The target is a protein with a 3-beta hydroxysteroid dehydrogenase/isomerase domain, from the rust fungi (Pucciniales). The site is built from several loops and helices and mixes aromatic side chains with polar groups.

Target sequence: MSPKTVLVTGISGFVGSHVAKAFLDRDWIVVGTVRSAKKGDDLLRQPAFAKAAEEKRIRYVVVEDLVSSDFRPAMEGVDALAHTASPFHFDGKNFADYAEPAIKGTSNVLEAAKEFSQIKAVVVTSSFVAIVNREPPTQQAHRVYTEEDWLPIGYEEAEAQTNPGVWYCASKKFAEMKAWEIKESGASWSMATICPPMIFGPVIHTTALNSLNESSGQLYRLLSGQTNQGEIPETVFPACSDVCDVAEAHVEAIIQQSTGRFLVSSSEYDNQRVVDFIRERFPEASGRAPIGNPGKHYLREDIYQLDPKKAVNTFGLKIKTFDQVFGDTIQQYLEIEKASVAV

Starting binder, a 94-residue minibinder: GDEEFLSLLYMLMDSFADIEDFQEALNAILEAFENGDDEEGIELIENLQEAITDYFNEKFGGEPDNDADVFFFFQAMEALQRMIDILEARLRGR

All structures and binding changes here are computational predictions, not experimental observations.

The first design makes the swap P64V in a binder loop, where Pro64 rests against the target's Phe88 and Phe90. Upon this swap, the complex is predicted to form more readily. Val64 keeps both aromatic neighbours and adds a backbone hydrogen bond with the target's Ser86. Unlike proline, valine has a backbone NH to donate, which may explain the gain. This design becomes the running best.

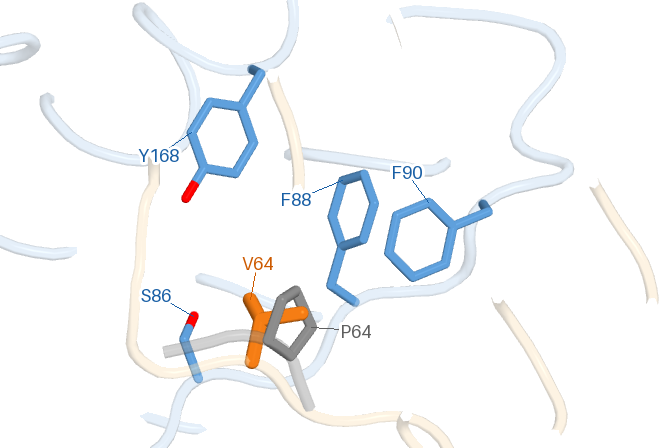
P64V beside the target's Ser86, Phe88, Phe90 and Tyr168, with the old side chain gray, the new one orange and target residues blue. Here and below, any dashes link polar atoms that lie close in one sampled model; some don't hold up in repeat predictions, and the text doesn't count them.

Consider F60Y in the binder's third helix, where Phe60 lies against the target's Phe90 and Glu214. Relative to the running best, predicted affinity is raised. Tyr60 keeps those contacts and hydrogen-bonds to the Glu214 backbone, so the added hydroxyl probably finds a partner without sacrificing the ring's fit. The running best now carries P64V+F60Y.

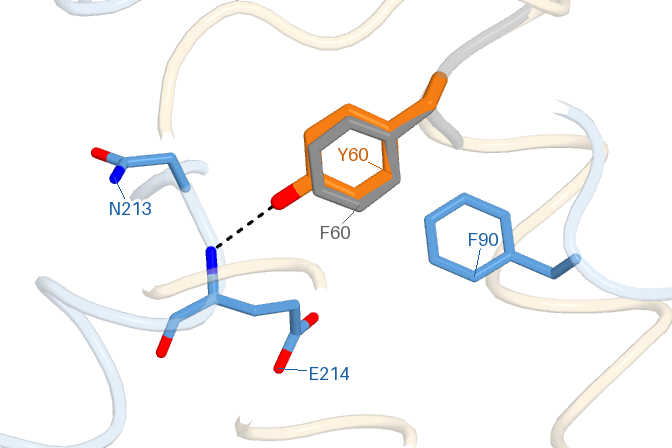
F60Y with the target's Phe90, Asn213 and Glu214.

F74T alters the fourth helix, where the binder's Phe74 nestles among the target's Phe88, Tyr98, Pro164, Gly165 and Tyr168. Owing to this swap, the modelled complex weakens. Thr74 only grazes Gly165, and is likely too short to fill this aromatic pocket. Phe74 stays.

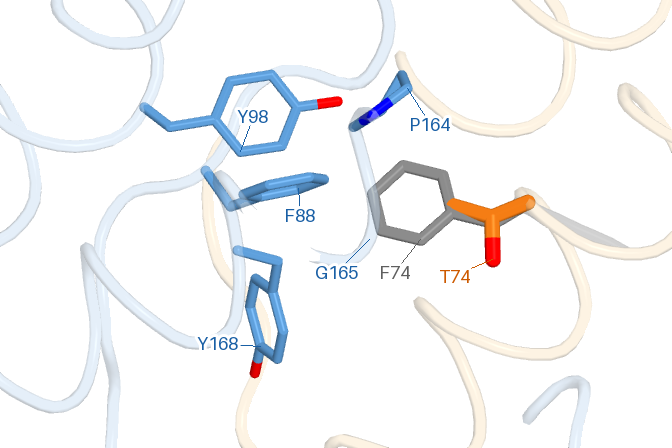
F74T with the target's Phe88, Tyr98, Pro164, Gly165 and Tyr168.

V64L returns to the loop, where the binder's Val64 bonds with the target's Ser86 and touches Phe88 and Phe90. With leucine here, predicted binding suffers. Leu64 retains the backbone bond and the Phe88 contact but trades Phe90 for Tyr168. A backbone NH alone thus seems insufficient, and valine's compact shape may sit better against both phenylalanines. Val64 stays.

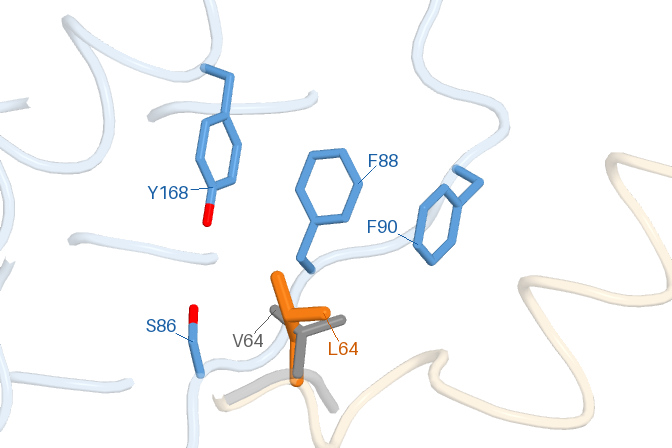
V64L with the target's Ser86, Phe88, Phe90 and Tyr168.

S7V changes the first helix, where the binder's Ser7 hydrogen-bonds to the backbone of the target's Glu231. Were the binder to take on this swap, the expected result would be little change in binding. Val7 simply leans on Glu231, suggesting that the serine's bond contributes little. The swap is not kept.

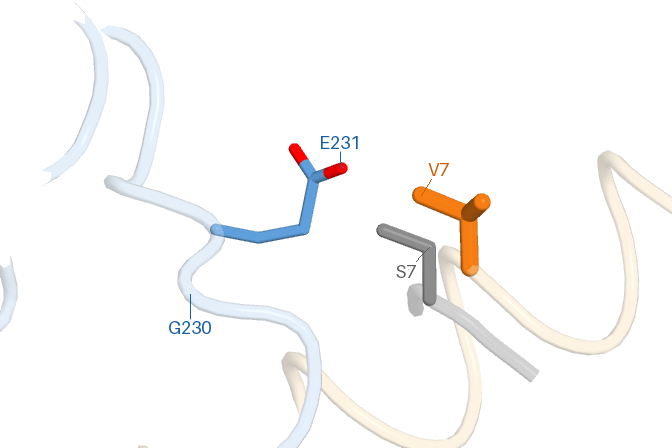
S7V with the target's Gly230 and Glu231.

E3A replaces the binder's Glu3, which has no lasting contact with the target. Upon this swap, the complex is predicted to form about as readily. Ala3 makes no steady contact either, so the position probably lies outside the interface. The running best is unchanged.

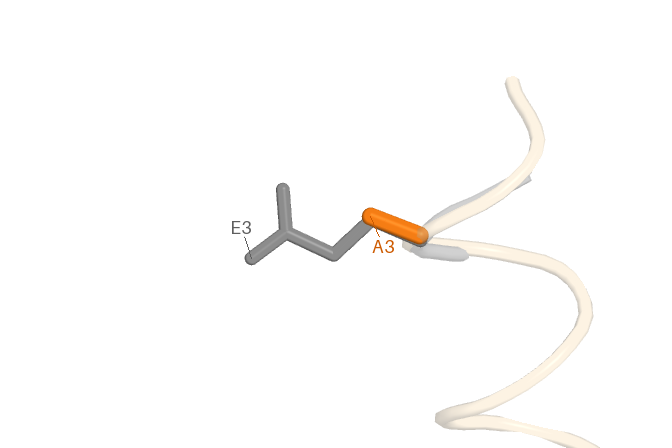
E3A, with no target residue near enough to be drawn.

Consider F72K in the fourth helix, where the binder's Phe72 lies along the target's Glu214 and Gln218. Computed affinity is neither clearly raised nor lowered. Lys72 keeps both contacts and forms a salt bridge with Glu214, but brings its positive charge near the target's Arg221. Attraction and repulsion may roughly cancel, and the swap is set aside.

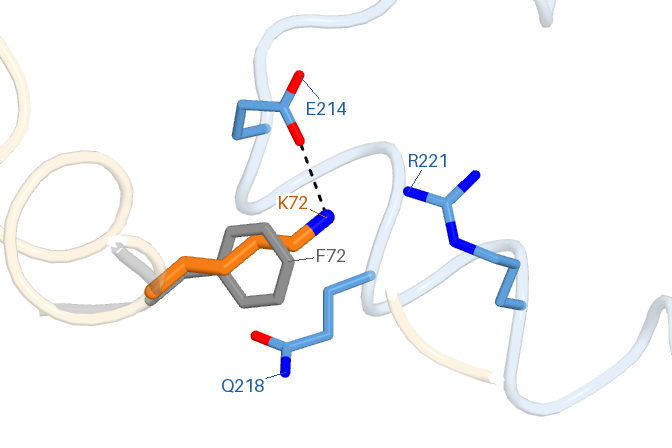
F72K with the target's Glu214, Gln218 and Arg221.

F73M replaces the binder's Phe73, which rests on the target's Phe90. Owing to this swap, the predicted complex weakens. Met73 still reaches Phe90, so the local contacts do not explain the loss. A flexible chain may support that ring less well than another ring does, and some contacts elsewhere shift too. Phe73 stays.

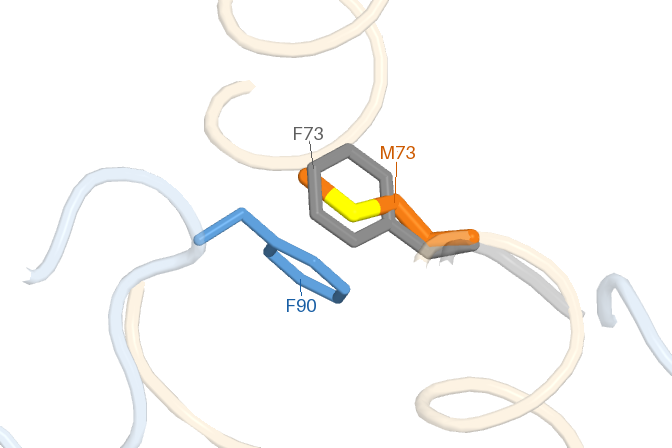
F73M with the target's Phe90.

M11N concerns the first helix, where the binder's Met11 touches the target's Pro233. With this swap, modelled binding is essentially unaffected. Asn11 instead meets Gly230 and hydrogen-bonds to the Glu231 backbone, apparently an even trade of a nonpolar contact for a polar one. It is not carried forward.

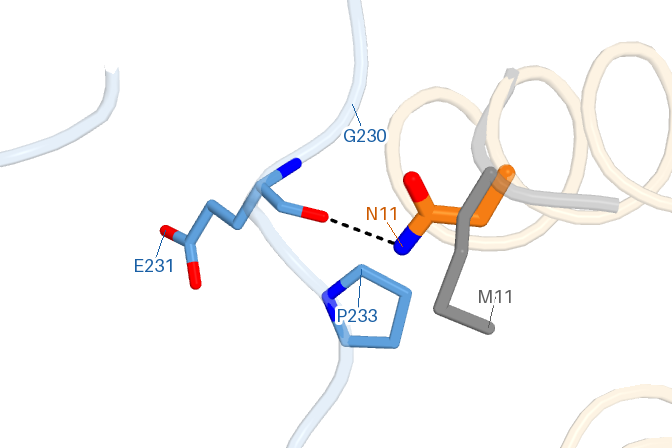
M11N with the target's Gly230, Glu231 and Pro233.

E63M changes the loop, where the binder's Glu63 lies against the target's Arg35 and Leu66 and forms a salt bridge with the arginine. Were the binder to adopt it, the prediction would be about the same binding. Met63 keeps both neighbours and adds the target's Ala85, which perhaps offsets the lost charge pair. Glu63 stays.

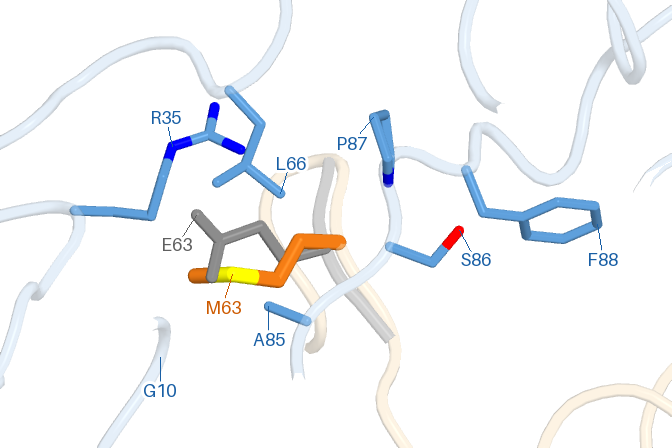
E63M with nearby target residues, including Arg35, Leu66 and Ala85.

D69H alters the fourth helix, where the binder's Asp69 hydrogen-bonds to the target's Asn213 and Ser215, including the serine's backbone. Upon this swap, the complex is predicted to form less readily. His69 touches Glu214 but makes none of those bonds, and plausibly offers too little in return. The swap is dropped.

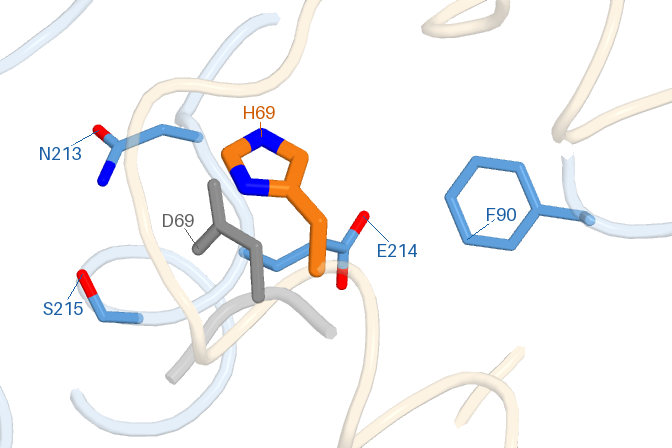
D69H with the target's Phe90, Asn213, Glu214 and Ser215.

Consider D69L, which replaces the same aspartate bonded to the target's Asn213 and Ser215. Relative to the running best, predicted affinity is about level. Leu69 also gives up the hydrogen bonds, but reaches the target's Phe90 as well as Glu214, while the binder gains contacts with Ser224 and Gln218. These gains, absent with histidine, may make up for the loss. Asp69 stays.

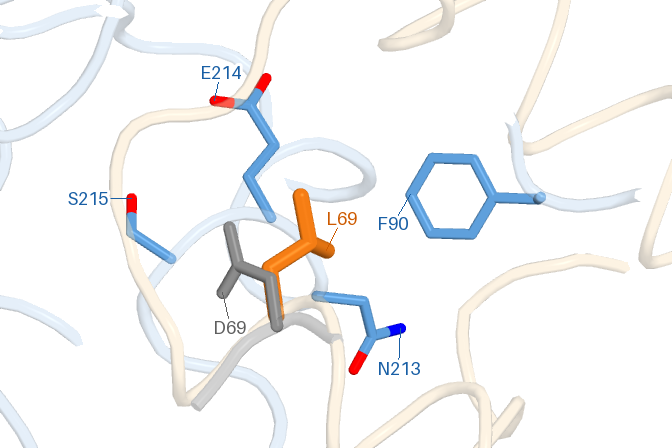
D69L with the target's Phe90, Asn213, Glu214 and Ser215.

S7N revisits the binder's Ser7 and its bond to the target's Glu231 backbone. After this swap, the modelled complex holds much as before. Asn7 also hydrogen-bonds to Glu231. Since serine, valine and asparagine fare alike, the position seems permissive, and Ser7 remains.

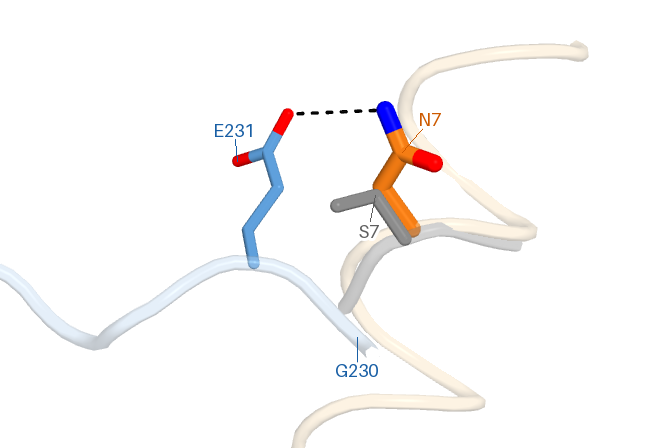
S7N with the target's Gly230 and Glu231.

F72V again replaces the binder's Phe72 beside the target's Glu214 and Gln218. As for this swap, predicted binding is largely unaffected. Val72 keeps both contacts and adds Ser215. Together with the lysine result, this suggests that these polar neighbours have no particular need for a ring. The swap is not kept.

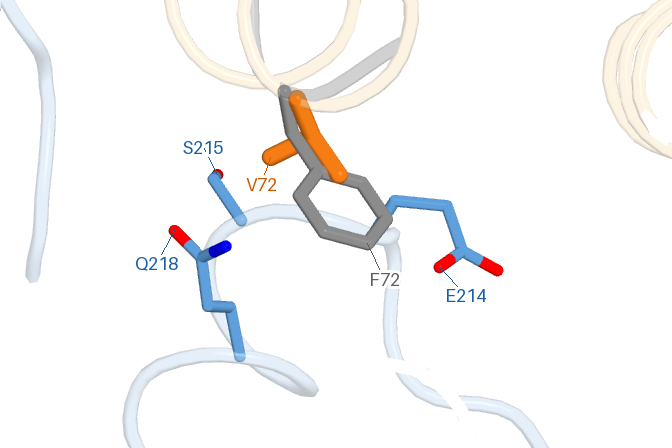
F72V with the target's Glu214, Ser215 and Gln218.

The best design overall carries P64V+F60Y. It is predicted to bind better than the starting binder, and its interface is modelled with confidence.

Final binder: GDEEFLSLLYMLMDSFADIEDFQEALNAILEAFENGDDEEGIELIENLQEAITDYFNEKYGGEVDNDADVFFFFQAMEALQRMIDILEARLRGR

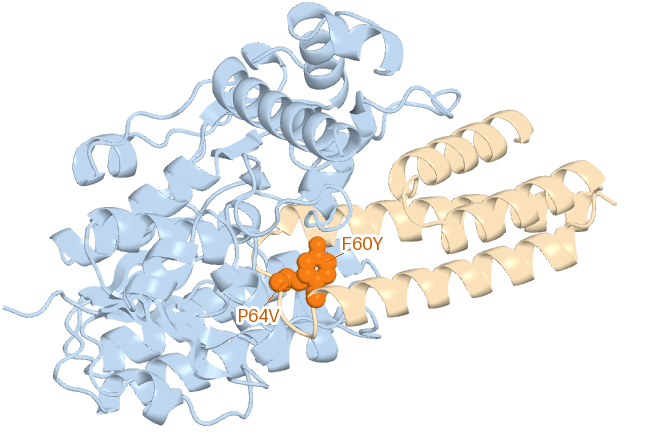
The whole final complex, with the target pale blue, the binder pale orange and the side chains that differ from the start as orange spheres.

For this target, the predictions favor close cover of the aromatic surface formed by Phe88, Phe90, Tyr98 and Tyr168. On the binder, that means phenylalanine at 73 and 74, valine at 64 with its backbone bonded to the target's Ser86, and tyrosine at 60 reaching the target's Glu214 backbone. Position 69 does comparably with a hydrogen-bonding aspartate or a nonpolar leucine. Binder positions 3, 7, 11, 63 and 72 tolerate the swaps tried, and a new hydrogen bond or salt bridge there brings no clear predicted gain. The modelled results argue against a small polar residue at 74, methionine at 73, proline or leucine at 64, and histidine at 69.